# Tuning a minibinder against gluconokinase

The target is gluconokinase from Rhodobacterales.

Target sequence: MHPAIMVMGVSGSGKSTIGAGLANSIGARFLDGDDYHPPQNRAQMAAGQPLTDAMRWPWLDALGQAVQAARQDGPVVFACSALRKSYRDHLRAAVPGLRIAYLDAPRDVVLARLAQRQGHFMPASLLDSQYATLETPQNPTIAVRIDQPVAAIIAAIQRIV

Starting binder: QTEEEAEREAVAAIEEFAEGLSPDALNSALDRLLDPAFALSEEEYLRNAEEVARELSGTKSKEQAYGFVRGMLFFLFGGPEAVKDLDEEEFLRQ

A model of the two together, with the target as the first chain:
């Protein structure tokens, strides 16, 4: 069975950029976890209402099924915030042998990285809910700090594929 | 308009949009707006951001969604210069 790698982390950690770049480097298919929400979740979010965990399980099931189907043909990389342990446990059960690449992205590092392009600092409070939600993974396959070039991050993750 | 006034407007628009959003809705928006900034050209980013704003307008007015996108562009792409060519009327026509 081909490998399946989840790139996880907070918003602004580079999940999509790193995930897509890694997939390209190893000839893997890239899946964006947000594409797998069922219509009722999309409607809930469009209405500004929080998802319950009961609404997240069908989403994570659909994502896991898509990963398992895609990995029959080759390696798979997918991006998913997966900020709580229970979500990661659900994905590990759905995707046997799942490898987790955690993008280690301290709040100040994220803010500094964003500011480097423009010289203006966005309100730091925008990130507060991300970091309040995050249950830092205790046993990822790899944890990689984001305060280094994208190519170096991808190379580090590629070593464990 | 001074750069300081533009920055205050950007902060205000971002804060107004974020007010009352669930953590899931805000996090989804930030995922789609922050990560691509490192890989996309400004033009590609603007198209992505407009799509995100249309999806978010279900809980907010289209003017609030536009203000949020404009504020994010201000911070991600270099302040007043980044937003000078945005057309609010074109955005709102959708």
């Amino acid at each position: 069975m081909h490998p399946a790698i989840m790139v996880m982390g907070v918003s602004g950690s580079g999940k999509s950029t790193i995930g897509a770049g890694l997939a390209n480097s190893i000839g893997a298919r890239f899946l964006d976890g947000d594409d797998y929400h069922p219509p009722q979740n999309r409607a809930q979010m469009a209405a500004g209402q929080p998802l319950t965990d009961a609404m997240r399980w069908p989403w994570l099931d659909a994502l896991g099924q898509a990963v398992q189907a895609a990995r029959q043909d080759g390696p798979v990389v997918f991006a998913c915030s997966a900020l709580r342990k229970s979500y990661r446990d659900h994905l590990r059960a759905a995707v046997p042998g799942l490898r987790i690449a955690y993008l280690d992205a301290p709040r100040d590092v994220v803010l500094a990285r964003l500011a480097q392009r423009q010289g203006h600092f966005m309100p730091a409070s925008l990130l507060d809910s991300q970091y309040a939600t995050l249950e830092t993974p205790q046993n990822p396959t790899i944890a990689v700090r984001i305060d280094q070039p994208v190519a170096a991050i991808i190379a580090a993750i590629q070593r464990i594929v | 308009q001074t750069e300081e006034e533009a920055e205050r407007e950007a902060v205000a628009a971002i804060e107004e949009f974020a007010e009352g959003l669930s953590p899931d809705a805000l996090n989804s928006a930030l995922d789609r707006l922050l990560d691509p900034a490192f890989a996309l050209s400004e033009e590609e980013y603007l198209r992505n951001a407009e799509e995100v704003a249309r999806e978010l307008s279900g809980t907010k007015s289209k003017e609030q969604a536009y203000g949020f996108v404009r504020g994010m562009l201000f911070f991600l792409f270099g302040g007043p210069e980044a937003v000078k060519d945005l057309d609010e009327e074109e955005f709102l026509r959708q």

All structures and binding outcomes here are computational predictions, and none has been measured.

## 1. L34Q + A39E + F74L

With L34Q + A39E + F74L, the binder is predicted to grip the target far worse. Originally, binder L34 nestles against target S11, G12, L114 and M122, F74 rests on target H120, and A39 only grazes target T17. The variant cannot be placed reliably. A polar glutamine beside greasy side chains is a plausible culprit, but the changes cannot be separated.

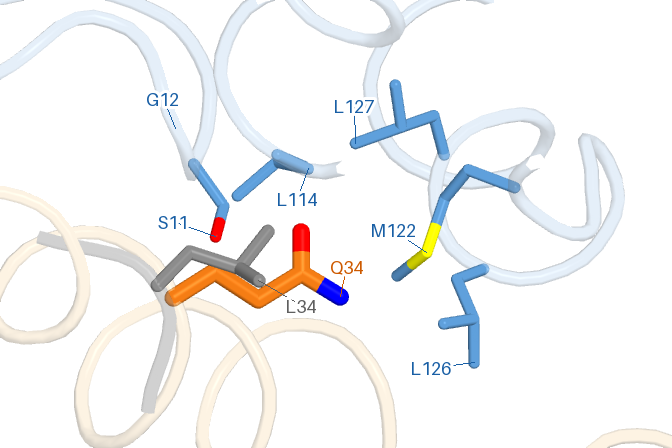
L34Q near target S11, G12, L114 and M122, with the old side chain gray, the new one orange and target residues blue. The close-ups each come from a single predicted structure, whose polar contacts are dashed; only those that persist from model to model count as bonds in the text.

## 2. I14L

Engineered into the starting design, I14L tightens predicted binding. In the binder's first helix, isoleucine contacts target L126, whereas leucine reaches both L126 and P123. Branching one carbon farther from the backbone may suit this hydrophobic patch. Elsewhere, binder A25 meets target M45, and binder N27 loses a hydrogen bond to target Q130. This candidate becomes the incumbent.

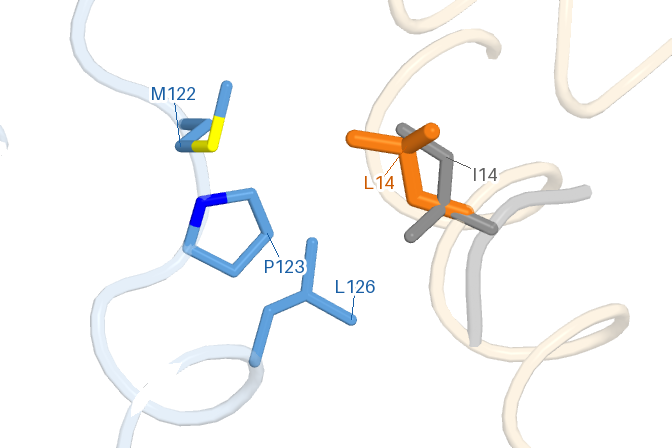
I14L beside target M122, P123 and L126.

## 3. A13G + D31Q

Compared with the incumbent, A13G + D31Q produces tighter predicted binding. Binder position 13 makes no lasting target contact either way. In helix 2, Q31 gives up aspartate's salt bridge to target K15, but turns a like-charge encounter with target D34 into a hydrogen bond. Binder E7 also engages target H120. Relief of repulsion may contribute, though neither change is tested alone. Both carry forward.

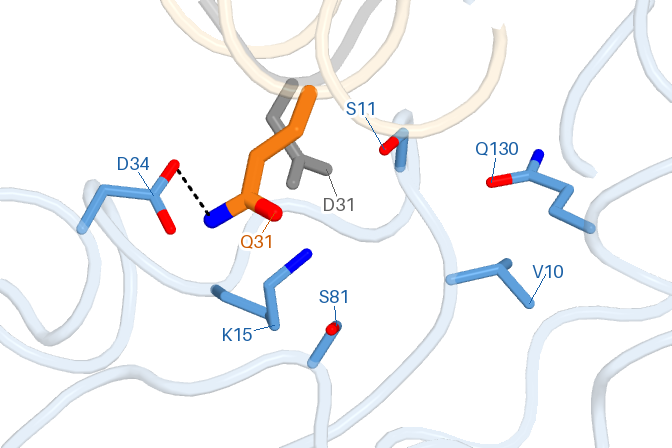
D31Q among target S11, K15, D34 and S81.

## 4. L26R

L26R hurts predicted binding badly. Both leucine and arginine at this helix 2 position merely brush target L126 and S129, so direct contacts explain little. Binder E7 loses its hold on target H120, hinting at a wider shift. The incumbent stays.

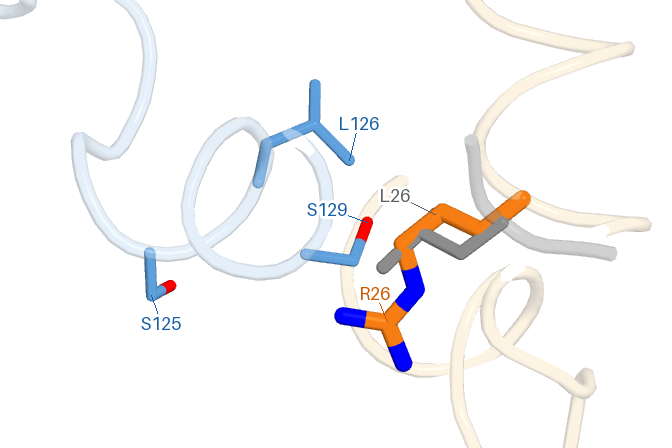
L26R near target S125, L126 and S129.

## 5. S41T

The S41T substitution reduces predicted affinity and is dropped. Neither side chain in this binder loop keeps contact with the target. Binder R32 does end up near the similarly charged target R42, but the cause remains unclear.

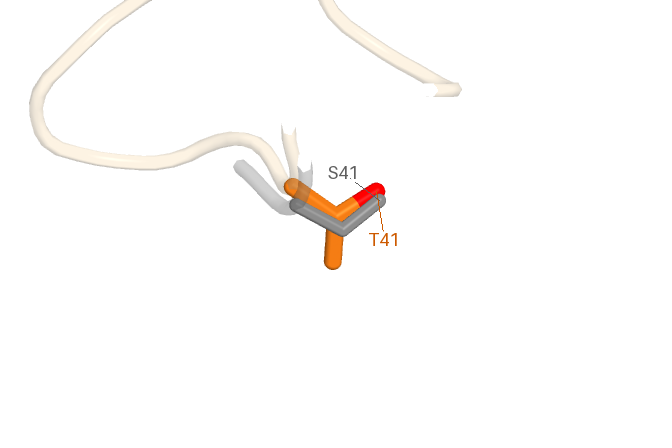
S41T, with no target residue close enough to draw.

## 6. F38S + M72F + F74R

Assuming the binder acquires F38S + M72F + F74R, the complex is expected to be much less stable. The model finds no dependable placement for it. In the incumbent, F38 lies against target R113 and L114, F74 against H120, and M72 just skims M122 and L126. Removing two interface rings probably costs packing, although no single change can be blamed.

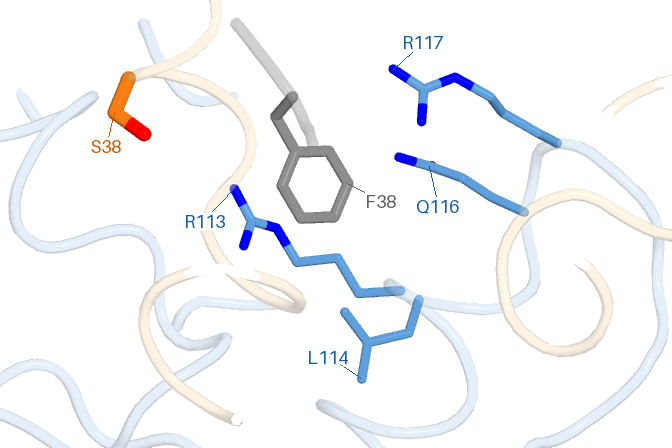
F38S laid onto the earlier design's pose, beside target R113, L114, Q116 and R117.

## 7. F75W + L76A

With F75W + L76A, the modelled grip is far worse. In binder helix 4, F75 spans target H120, F121, M122 and P123. Tryptophan reaches L114 but abandons F121 and P123. Alanine at 76 keeps the backbone hydrogen bond to target R117 while losing leucine's contacts with L114 and M122. The larger ring apparently cannot make up for its smaller neighbor, and the pair is discarded.

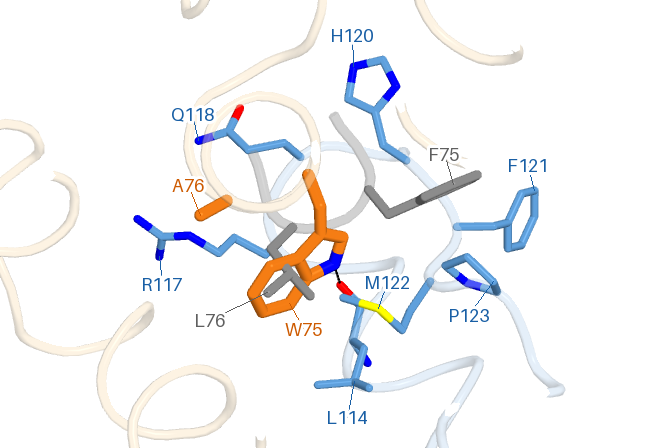
F75W and L76A around target L114, R117 and H120 through P123.

## 8. L26R + M72F

Introduced together, L26R + M72F loosen predicted binding. Binder R26 now leans on target S129, while F72 sits against target M122 and L126, which methionine scarcely reached. The incumbent stays, but the setback is smaller than with L26R alone. That suggests the phenylalanine helps, perhaps by filling space beside those hydrophobic residues.

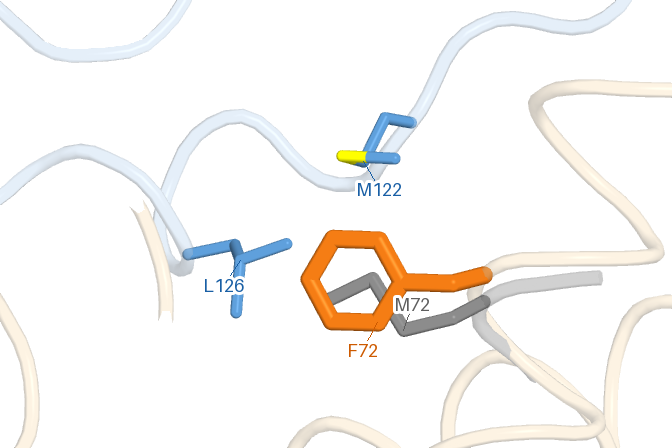
M72F beside target M122 and L126.

## 9. V11E + Q31D + M72F

V11E + Q31D + M72F produces tighter computed binding than the incumbent. Binder E11 keeps valine's contact with target P123, and F72 again settles against M122 and L126. The restored D31 trades the hydrogen bond to target D34 for a salt bridge with K15 and side-chain hydrogen bonds to S11 and S81.

Candidate 8 supports a role for F72, though the credit here cannot be divided. Both aspartate and glutamine at 31 have now appeared in improved designs, so neither is clearly superior. All three changes enter the incumbent.

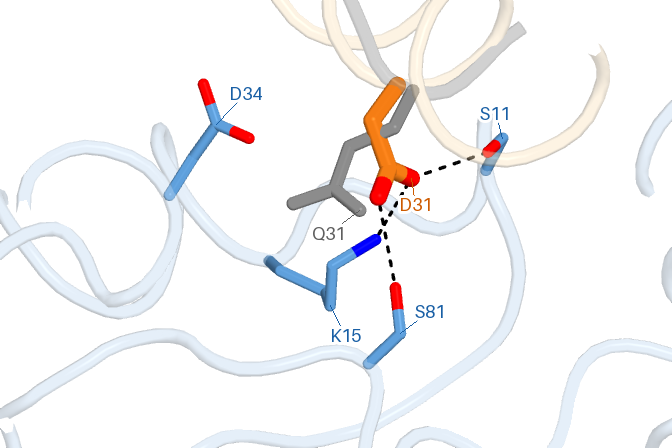
Q31D among target S11, K15, D34 and S81.

## 10. E7M + A39H + L76R

E7M + A39H + L76R does heavy damage to predicted binding. Binder M7 cannot make glutamate's hydrogen bond to target H120. R76 retains target L114 but loses M122 and the backbone bond to R117, and positive charge may be unwelcome near the target's arginines. H39 gains closer contact with target T17, evidently too little to compensate.

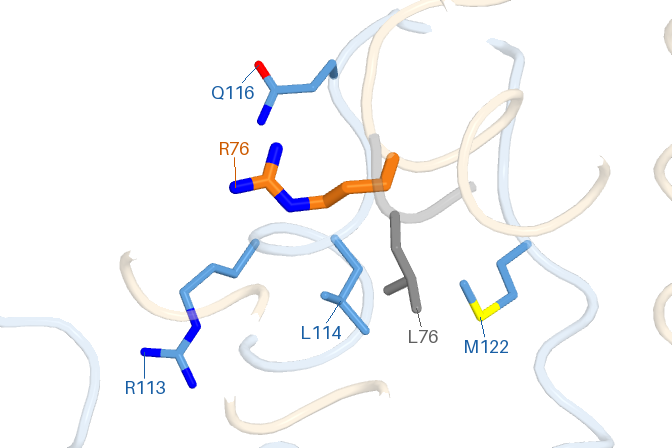
L76R near target R113, L114, Q116 and M122.

## 11. L21V

The L21V substitution sharply reduces predicted affinity. Either residue in this binder loop hardly reaches target G48. Nearby, however, binder S22 loses a hydrogen bond to the G48 backbone, and binder D24 leaves target P50. Leucine may help position this stretch for its neighbors, and it is retained.

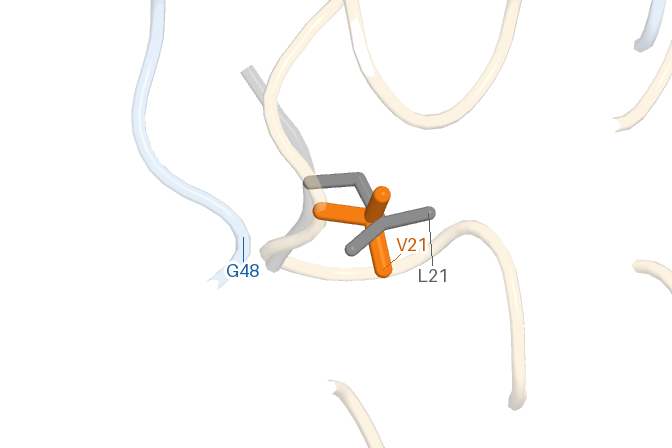
L21V beside target G48.

## 12. E11Q + L56S + F77K

If the binder acquires E11Q + L56S + F77K, the modelled complex becomes much less stable. Q11 still meets target P123, but S56 in helix 3 loses leucine's contact with target A46. K77 replaces a ring lying against target R117 with a like charge, despite gaining a backbone bond to Q118. Repulsion and lost packing could both contribute.

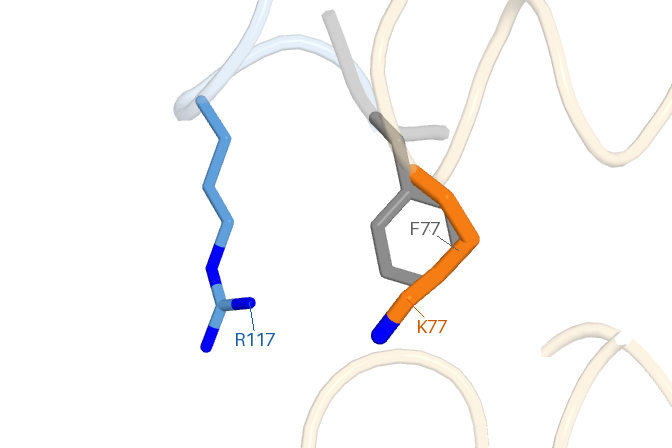
F77K beside target R117.

## 13. L30Q

With L30Q, the binder is expected to grip far worse. Leucine in helix 2 rests against target L126. Glutamine instead hydrogen-bonds to the L126 backbone and to target Q130, with the rest of the interface essentially unchanged. The likely lesson is that new hydrogen bonds need not repay lost hydrophobic contact, since polar groups must shed water to form them.

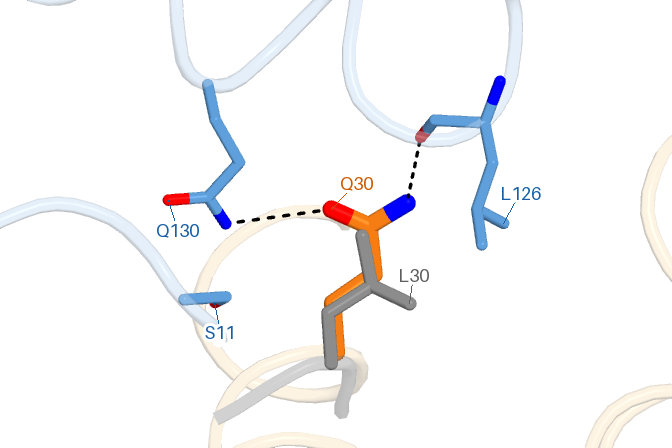
L30Q among target S11, L126 and Q130.

## 14. E11Y + L56V

Built into the incumbent, E11Y + L56V greatly loosens predicted binding. Binder Y11 contacts target P123, as every residue tried there does, while the shorter V56 pulls away from target A46. Binder L76 also loses its backbone bond to target R117. Reach at 56 may matter, but the tyrosine could share responsibility.

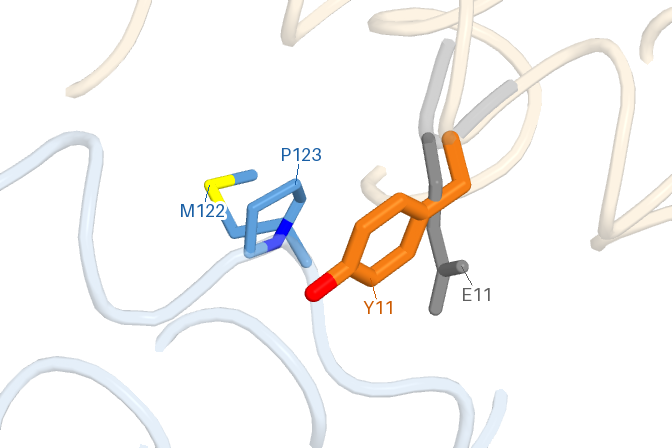
E11Y beside target M122 and P123.

## 15. G20I + P23L + F77M

G20I + P23L + F77M produces much looser predicted binding. Binder I20 loses glycine's faint contact with target G48, while L23 sits closer to target S129 than proline did. M77 gives up the ring's contact with target R117 and forms a backbone bond to Q118. Replacing glycine and proline may also disturb the turn into helix 2.

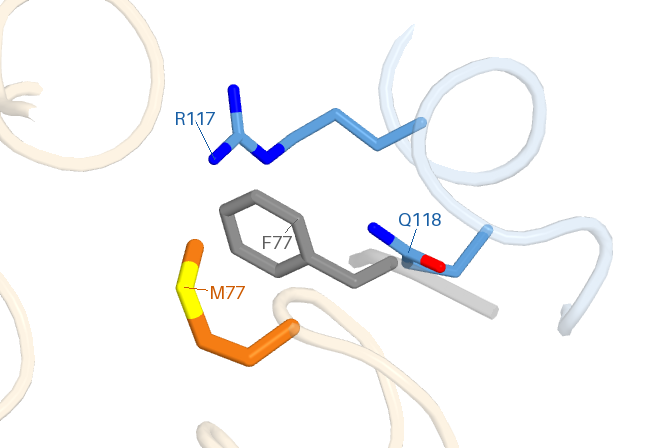
F77M near target R117 and Q118.

## 16. N27H

N27H hurts computed binding. Asparagine in binder helix 2 hydrogen-bonds to target S129, Q130 and T133. Histidine keeps S129, bonds to the Q130 backbone and loses T133, while binder D31 loses its bond to target S81. The compact amide seems to fit this polar cluster better, and it stays.

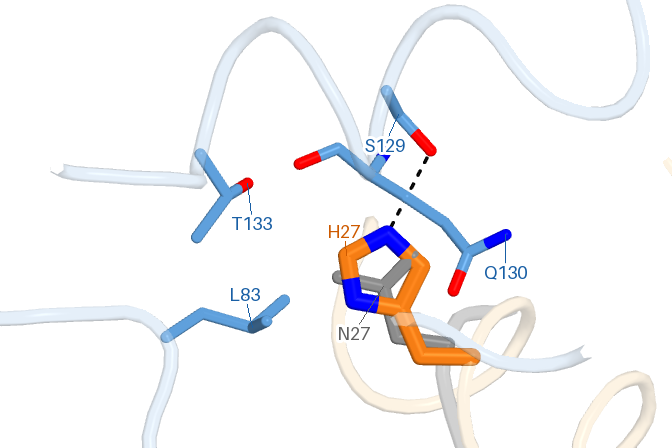
N27H among target L83, S129, Q130 and T133.

## 17. L76T

The L76T substitution lowers predicted affinity. Threonine preserves the binder's backbone bond to target R117 but no longer reaches L114 or M122. Because this change comes alone, it is the clearest evidence that leucine's side chain contributes, probably by bridging those hydrophobic residues.

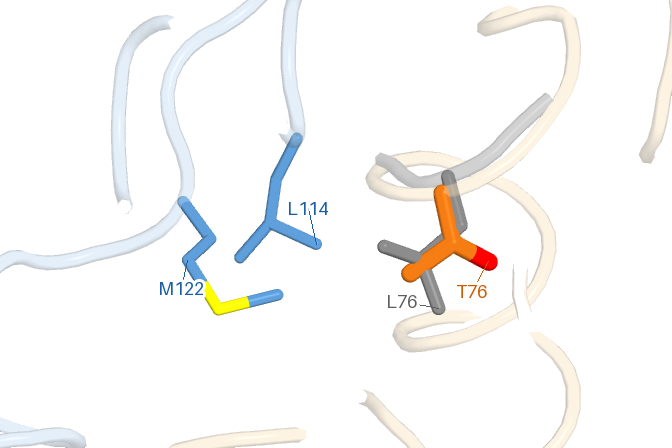
L76T beside target L114 and M122.

## 18. L14A + L56H + L76M

With L14A + L56H + L76M in place, the complex is predicted to be less stable. In the incumbent, binder L14 now contacts target M122, whereas alanine only grazes L126. H56 maintains contact with target A46. M76 keeps L114 but loses M122 and the R117 backbone bond. Thinner coverage of M122 is a plausible explanation.

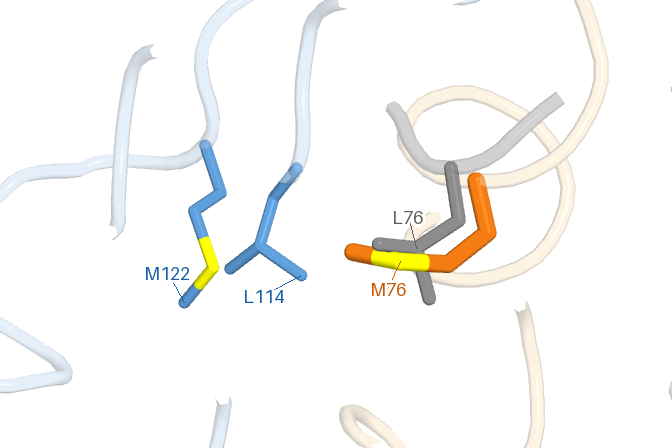
L76M beside target L114 and M122.

## The best design and what the predictions favor

Candidate 9 is the best overall, with a confidently modelled interface and far better predicted binding than the start. It carries V11E + A13G + I14L + M72F, with position 31 back at its original aspartate.

Final binder: QTEEEAEREAEAGLEEFAEGLSPDALNSALDRLLDPAFALSEEEYLRNAEEVARELSGTKSKEQAYGFVRGFLFFLFGGPEAVKDLDEEEFLRQ

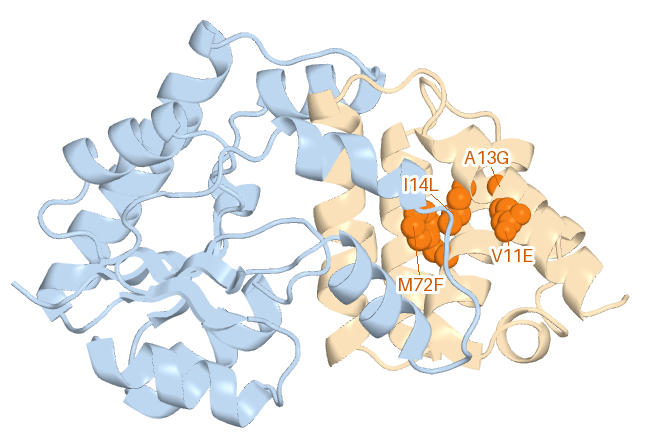
The final complex, with the target pale blue, the binder pale orange and side chains that differ from the start as orange spheres.

The predictions favor well-fitted hydrophobic coverage of target L114, M122, P123 and L126. On the binder, that means leucines at 14, 30, 34 and 76 and phenylalanines at 72 and 75. Single changes support L14, L30 and L76 most directly. Phenylalanines at 38, 74 and 77 cover target R113, H120 and R117, respectively, and L56 reaches A46, though these were only changed in combinations.

Around that patch, the models favor matched polar partners: binder N27 for target S129, Q130 and T133; D31 and D35 for K15; D24 for R56; and E3 and E7 for H120. Glutamine is also workable at 31.

The predictions argue against polar replacements at 30 or 76, shrinking the hydrophobic contacts, and adding positive charge near target R117. They also favor keeping binder L21, L26 and S41, where changes weaken modelled binding despite little or no direct contact with the target.